Researcher: The target is a plasmid partition protein from Borreliaceae, possibly a single domain: MRMIEGYSFYKVSEAQEILKNKFDYKITKSHLRYKLEVFECYIRIGNIMMIPEDFLKYLTLSLVLFKKNEKYKIEIKKEIKEKMPKFRELIKKG

The starting nanobody, numbered sequentially along its chain, is: DVQLVESGGGLVQPGGSLRLSCAASESIFSIYLLAWYRQGPGEQRELVAVIFSDGSTFYADSVKGRFTISRDNAKNMVYLLMSNLRPEDTAVYYCNRRNEGPWGQGTQVTVSS

In silico complex, binder last:
Amino acid sequence: MRMIEGYSFYKVSEAQEILKNKFDYKITKSHLRYKLEVFECYIRIGNIMMIPEDFLKYLTLSLVLFKKNEKYKIEIKKEIKEKMPKFRELIKKG
Amino acid sequence: DVQLVESGGGLVQPGGSLRLSCAASESIFSIYLLAWYRQGPGEQRELVAVIFSDGSTFYADSVKGRFTISRDNAKNMVYLLMSNLRPEDTAVYYCNRRNEGPWGQGTQVTVSS
């Protein structure tokens, strides 16, 4: 986990462990990276794919709560798109 | 095994307000998220609002700005404050920690003039 301006950012392996430990949701790193690409819910810090904590929550909603509901998937993607510029600005300053 | 009991429903006029309660049988402190769902007549159950253990929230677009989810860890309660109610908010409301059973009996909200 990395902290930037009070916001937490997670590696793929850390997100995988959170999903397993909090929700008993088992997902491979490969499949998780695929989901991150589908939702566009990551940012690169250097060459490392990092997930803002807010987006890990949205991903959890999609994978655990909404599952196959396409309406909520669209809503989640909209929320991520609206909030992503904030995190990109944080990375530029850090 | 956490049991969740919904209450606080009733009959209310359009534009009115109502607060629903979800009482947990155990501490909710360690529960990562709790959510309110609703099911209207002939409809599928849909998500309304979510509250995470850190207090952050998520709302379905249909209720944003009108509904507020909150929690009281000391009382093991989660609340849904519904304001500016509309006839389309008529439904049985459920709280759950996942979108799967078991479901409680729910609490009926009826918005009618």
């Amino acid at each position: 986990m990395r902290m930037i301006e009070g916001y937490s950012f997670y590696k793929v392996s850390e997100a995988q462990e959170i999903l397993k430990n909090k929700f008993d949701y088992k997902i491979t790193k490969s499949h998780l990276r695929y989901k991150l690409e589908v939702f566009e819910c990551y940012i690169r810090i250097g060459n490392i794919m990092m997930i803002p904590e807010d987006f890990l929550k949205y991903l959890t909603l999609s994978l655990v709560l909404f599952k196959k509901n396409e309406k909520y998937k669209i809503e989640i993607k909209k929320e991520i798109k609206e909030k992503m510029p904030k995190f990109r600005e944080l990375i530029k300053k850090g | 095994d956490v049991q969740l009991v919904e209450s606080g429903g009733g009959l209310v006029q359009p534009g009115g307000s109502l607060r629903l309660s979800c009482a947990a049988s155990e501490s909710i402190f360690s529960i990562y998220l709790l959510a309110w769902y609703r099911q209207g007549p002939g409809e599928q159950r849909e998500l309304v609002a979510v509250i995470f253990s850190d207090g952050s929230t998520f709302y379905a677009d249909s209720v944003k700005g009108r509904f507020t989810i909150s929690r009281d860890n000391a009382k093991n309660m989660v609340y849904l404050l519904m304001s500016n109610l509309r006839p389309e908010d008529t439904a049985v409301y459920y709280c759950n920690r996942r979108n799967e059973g078991p479901w409680g009996q729910g609490t009926q909200v009826t918005v009618s003039s």

Where does it sit?

Modeller: On a largely helical surface, where the target's Phe23, Leu61, Phe66 and Tyr72 offer hydrophobic packing and its Lys57 and Lys71 form salt bridges. Every structure and every gain, loss or tie here is computed, not measured.

Researcher: What does phenylalanine in place of Tyr32, in CDR1, do?

Modeller: Predicted affinity holds steady. The ring keeps the target's Lys22 and Phe23 and adds Lys57 and Thr60, but contacts elsewhere disappear, including the Lys71 salt bridge. The hydroxyl seems dispensable. The starting sequence remains the working design.

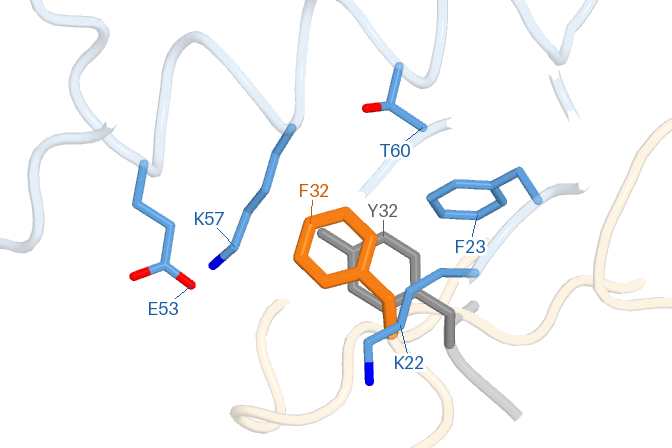
Phenylalanine in place of Tyr32 near the target's Lys22 and Phe23, with the old side chain gray, the new orange and target residues blue. These views use one predicted model apiece and draw its polar contacts as dashes; the text follows the consensus of the predictions, so the two can differ.

Researcher: And threonine in place of Ser56, in CDR2?

Modeller: By the model, binding is about as likely. Both hydroxyls hydrogen-bond to the target's Lys57, and threonine's added packing there brings no clear benefit. Serine stays.

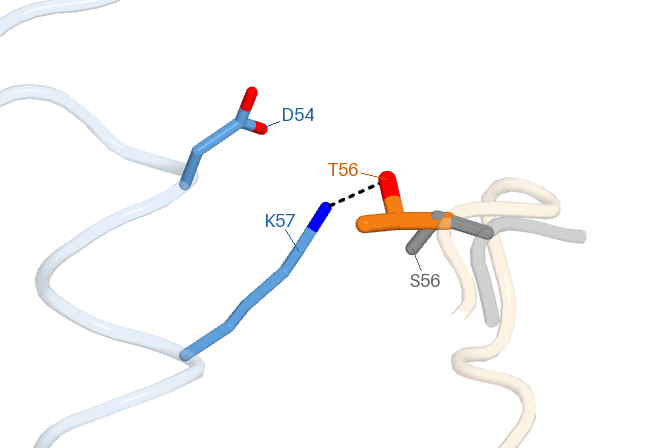
Threonine in place of Ser56, beside the target's Asp54 and Lys57.

Researcher: Methionine in place of Tyr32?

Modeller: Predicted affinity is essentially unchanged. Methionine also rests against the target's Lys22 and Phe23, so a ring seems unnecessary. The binder's Glu100 loses its salt bridge to the target's Lys67. Tyrosine stays.

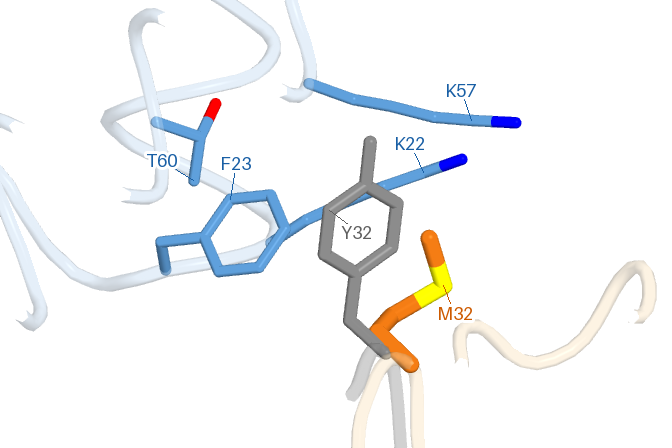
Methionine in place of Tyr32, near the target's Lys22 and Phe23.

Researcher: What about glycine in place of Arg98, in CDR3?

Modeller: The mutant is about as likely to bind, by the model. Arginine only grazes the target's Phe23 and Asp24 in this pose, so glycine probably has little to lose. The mutation is not kept.

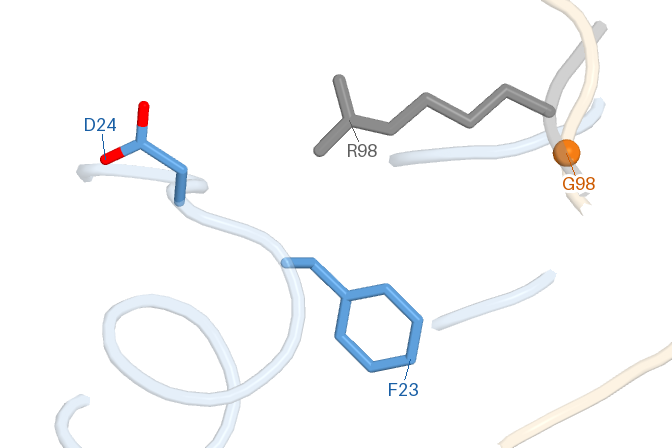
Glycine in place of Arg98, near the target's Phe23 and Asp24.

Researcher: Tyrosine in place of the binder's Phe58, in CDR2?

Modeller: Predicted affinity rises, and this becomes the working design. Phenylalanine lies against the target's Tyr58, Leu61, Phe66 and Ile76, whereas tyrosine meets Tyr72 in a shifted pose. The binder's Leu33 and Tyr37 now reach the target's Val64, with Tyr37 hydrogen-bonding to its backbone. That new seating may outweigh the losses, which include the Lys71 salt bridge.

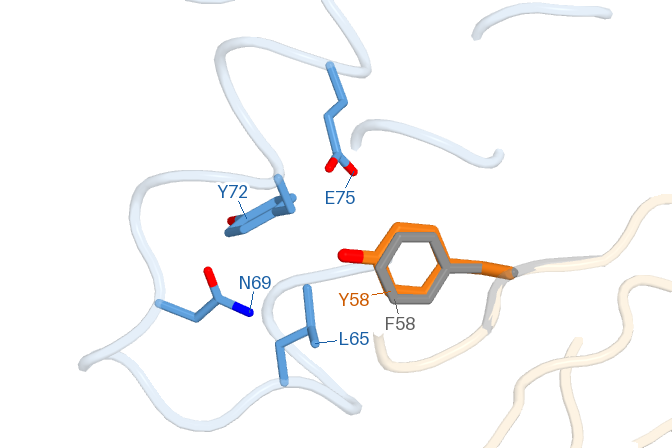
Tyrosine in place of Phe58 near the target's Asn69 and Tyr72, with the old binder overlaid on the new pose.

Researcher: Glutamate in place of Arg97, in CDR3?

Modeller: Predicted affinity barely moves. Arginine only brushes the target's Val64, and glutamate its Phe23 and Leu65. The pose shifts, trading Val64 contacts for the target's Leu65, Phe66 and Tyr72, apparently an even exchange. Arginine stays.

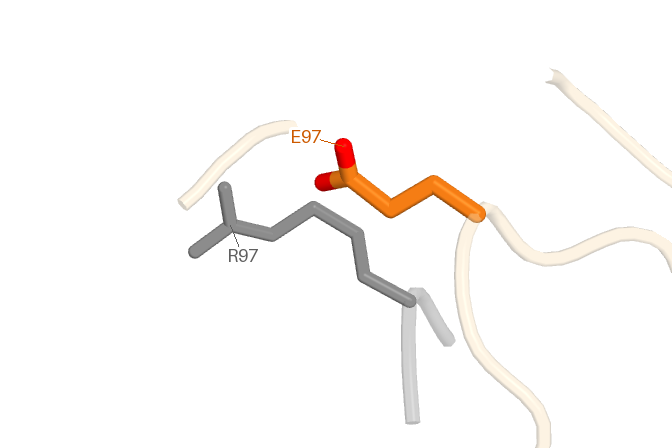
Glutamate in place of Arg97, with no target residue close enough to draw.

Researcher: Isoleucine in place of Leu33, in CDR1?

Modeller: This mutant is more likely to bind, by the model, and is carried forward. Isoleucine gives up the target's Phe23 but keeps Val64, which the binder's Ala35 now touches too. Branching nearer the backbone may let that valine settle closer.

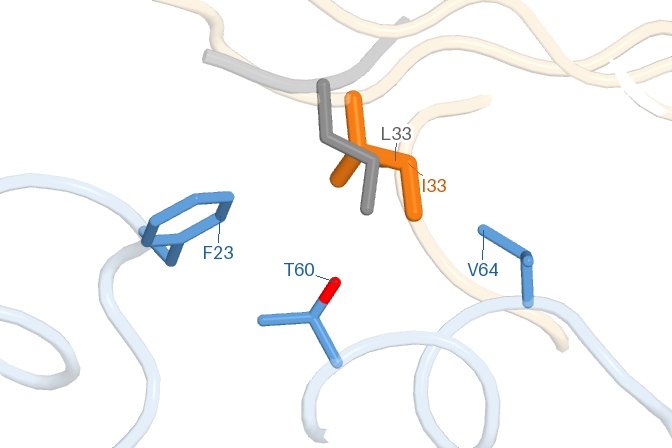
Isoleucine in place of Leu33, by the target's Phe23, Thr60 and Val64.

Researcher: Lysine in place of the binder's Asp54, in CDR2?

Modeller: Predicted affinity falls sharply. Aspartate forms a salt bridge with the target's Lys57, and lysine would put like charges together, a plausible reason why no reliable pose emerges. Aspartate stays.

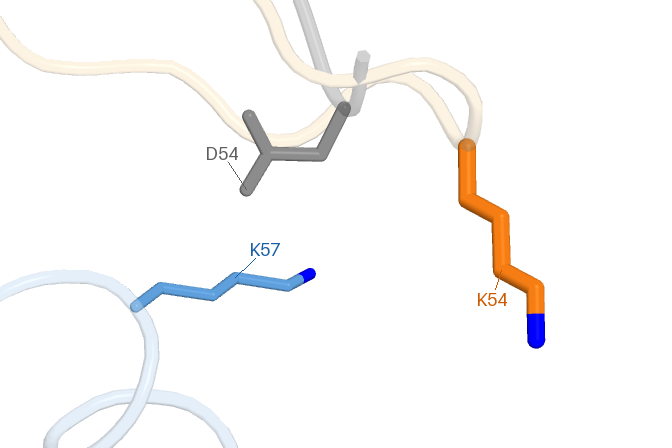
Lysine in place of Asp54, with the target's Lys57.

Researcher: Isoleucine in place of the binder's Tyr58?

Modeller: Predicted affinity rises, making this the working design. Isoleucine retains tyrosine's contact with the target's Tyr72 and adds Leu61 and Ile76. A compact, nonpolar side chain seems to fit this hydrophobic patch better than either ring.

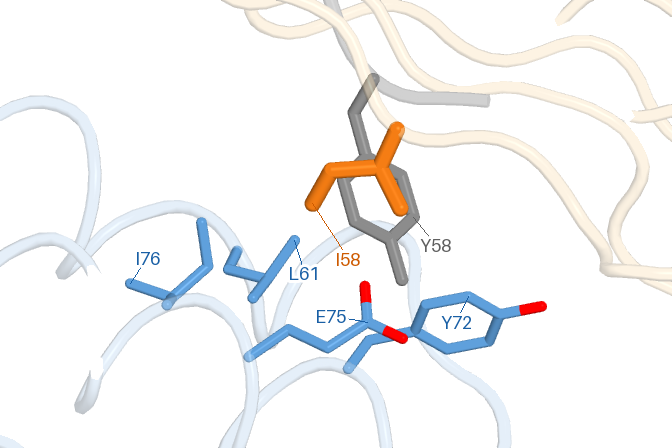
Isoleucine in place of the binder's Tyr58, among the target's Leu61, Tyr72 and Ile76.

Researcher: Glutamate in place of Tyr32?

Modeller: By the model, it is much less likely to bind, so it is dropped. Tyrosine now only skims the target's Phe23 and Asp24. Glutamate lies against Lys22 and Phe23, but the pose shifts, and the binder's Ile33, Ala35 and Tyr37 lose their contacts with the target's Val64. Uncharged replacements are tolerated in the starting design, so negative charge near Asp24 may be the trouble.

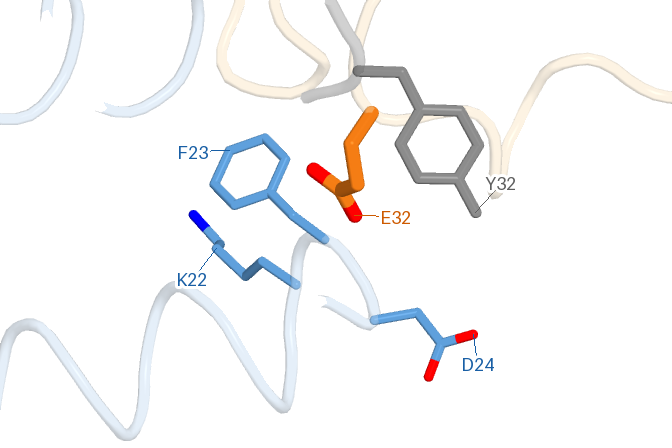
Glutamate in place of Tyr32, near the target's Lys22, Phe23 and Asp24.

Researcher: What about leucine back in place of Ile33?

Modeller: Predicted affinity falls steeply. Isoleucine now nestles among the target's Thr60, Leu61, Leu63 and Val64, while leucine yields no dependable pose. Earlier designs accommodate leucine, so the demand for this shape may depend on the binder's Ile58. Isoleucine stays.

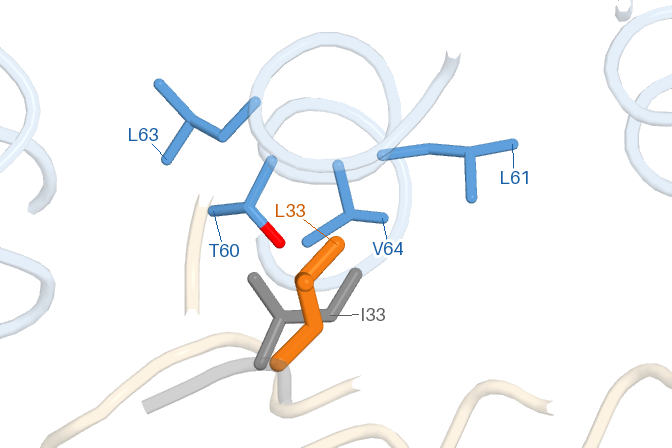
Leucine in place of Ile33, overlaid on the earlier pose by the target's Thr60, Leu61, Leu63 and Val64.

Researcher: And arginine in place of Ile33?

Modeller: Binding becomes far less likely, by the model, and the mutant is discarded. It cannot be placed with confidence. A long, charged side chain probably suits isoleucine's snug, mostly nonpolar surroundings poorly.

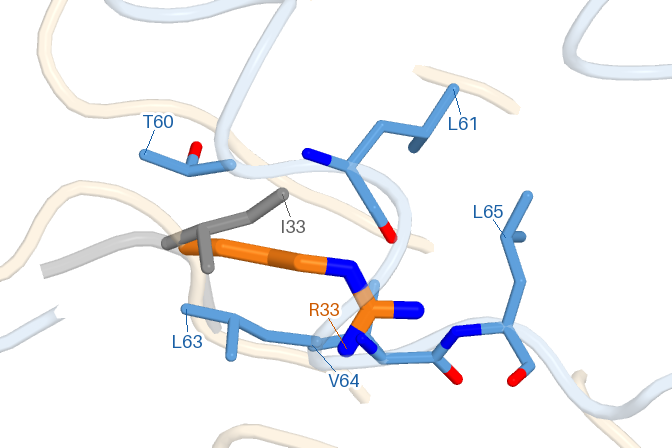
Arginine in place of Ile33, overlaid on the earlier pose near the target's Leu61, Leu63 and Val64.

Researcher: Serine in place of Arg97?

Modeller: Predicted affinity falls a long way, and no trustworthy pose remains. Arginine now forms a salt bridge with the target's Asp24, which serine cannot replace. That bridge is absent in the earlier design that tolerates glutamate, which may explain the difference. Arginine stays.

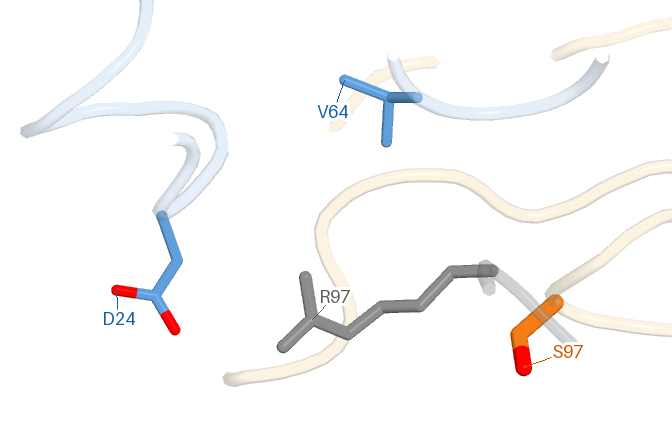
Serine in place of Arg97, with the target's Asp24 and Val64.

Researcher: Arginine in place of Ser53, in CDR2?

Modeller: The model makes it much less likely to bind, so serine stays. Serine lightly touches the target's Phe23 and Lys57. Arginine finds no lasting partner, and the binder's Asp54 stops packing against Lys57. Bulk or charge could be responsible, but the contacts hardly explain so large a fall.

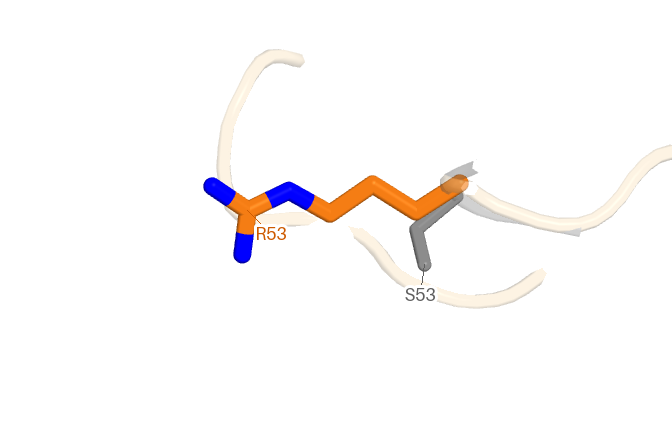
Arginine in place of Ser53, with the old binder overlaid on the new pose and no target residue near enough to draw.

Researcher: Lysine in place of Asn99, in CDR3?

Modeller: Predicted affinity stays level. Both residues lie along the target's Leu63 to Phe66 and bond backbone to backbone with Leu63, which may explain the tolerance. Lysine swaps a hydrogen bond to the target's Leu65 backbone for one to Ser62. Polar contacts appear elsewhere, while the binder's Arg45 leaves the target's Phe66. Asparagine stays.

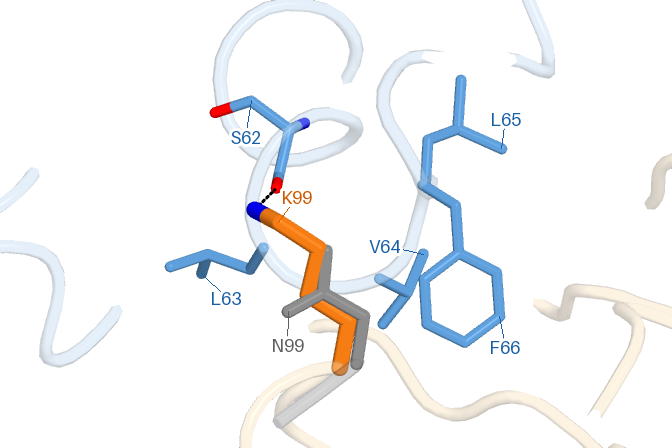
Lysine in place of Asn99, along the target's Ser62 to Phe66.

Researcher: Isoleucine in place of Phe52, in CDR2?

Modeller: Predicted affinity falls heavily. The ring spans the target's Lys57, Tyr58, Leu61 and Ile76, whereas isoleucine scarcely reaches Leu61, probably being too short. Packing against the target's Phe66 and Tyr72 is lost elsewhere too. Phenylalanine stays.

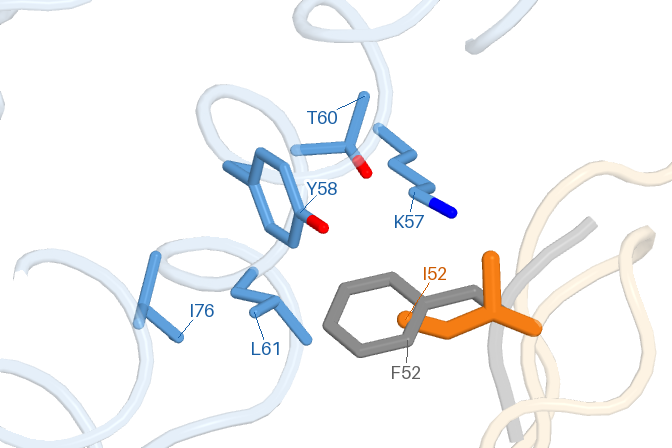
Isoleucine in place of Phe52, near the target's Lys57, Tyr58, Leu61 and Ile76.

Researcher: Leucine in place of Ala35, in CDR1?

Modeller: This mutant is far less likely to bind, by the model, and is set aside. Alanine sits against the target's Val64, but leucine only brushes it and Leu61. The pose shifts, and the binder's Tyr37 and Val50 lose their hold on Val64, suggesting too little room for the added bulk.

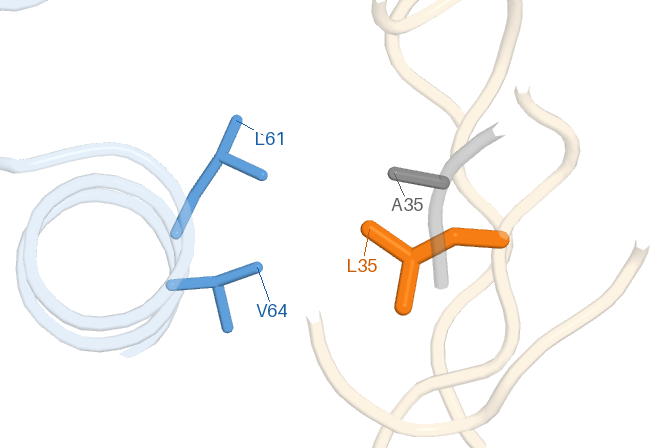
Leucine in place of Ala35, by the target's Leu61 and Val64.

Researcher: Leucine in place of Phe52?

Modeller: Predicted affinity falls, though less than with isoleucine. Leucine keeps the target's Lys57, Tyr58 and Leu61 but misses Ile76, and the binder's Arg45 loses the target's Phe66. Coverage of this patch seems to matter, and phenylalanine stays.

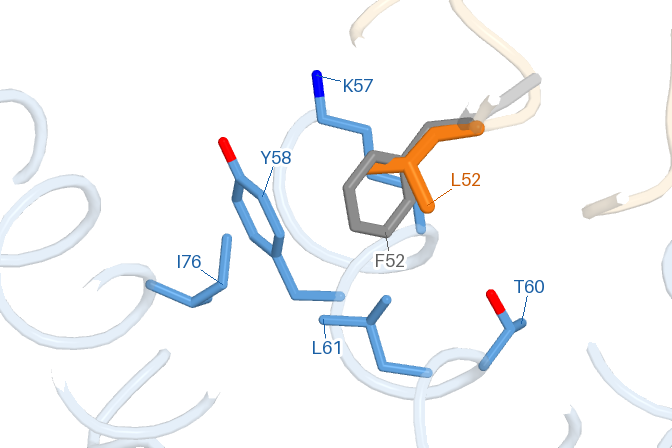
Leucine in place of Phe52, near the target's Lys57, Tyr58, Leu61 and Ile76.

Researcher: Which design comes out best?

Modeller: The one with isoleucine in place of both Leu33 and Phe58. Its predicted affinity is far above the starting design's, though its interface is only moderately certain: DVQLVESGGGLVQPGGSLRLSCAASESIFSIYILAWYRQGPGEQRELVAVIFSDGSTIYADSVKGRFTISRDNAKNMVYLLMSNLRPEDTAVYYCNRRNEGPWGQGTQVTVSS

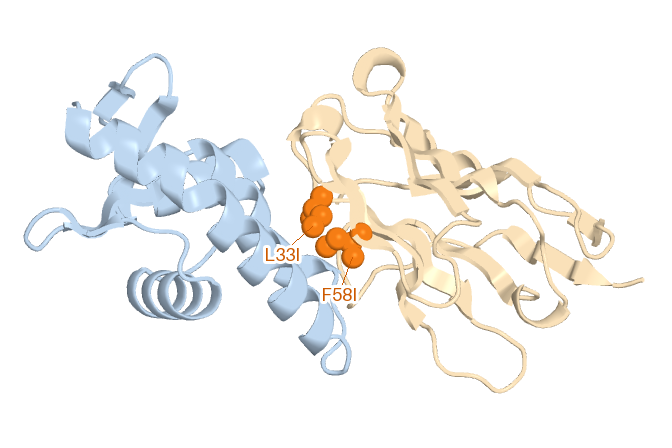
The final complex, with the target pale blue, the binder pale orange and the changed side chains as orange spheres.

Researcher: So what does this target want from a binder?

Modeller: The predictions favor closely fitted hydrophobic packing. Around the target's Val64, that means isoleucine at binder position 33 and a small alanine at 35, with Tyr37 bonding to the valine's backbone. The patch around the target's Leu61 and Ile76 is best served by phenylalanine at binder position 52 and isoleucine at 58.

They also favor complementary charges, with the binder's Asp54 facing the target's Lys57 and the binder's Arg97 facing the target's Asp24. The binder's Arg98 also pairs with Asp24 in the final pose, so its earlier tolerance of glycine may no longer hold. Binder position 99 follows the target's backbone and accepts asparagine or lysine.

On the binder, the predictions argue against glutamate at 32, leucine or arginine at 33, bulk at 35, smaller aliphatic residues at 52, arginine at 53, lysine at 54 and losing the arginine at 97.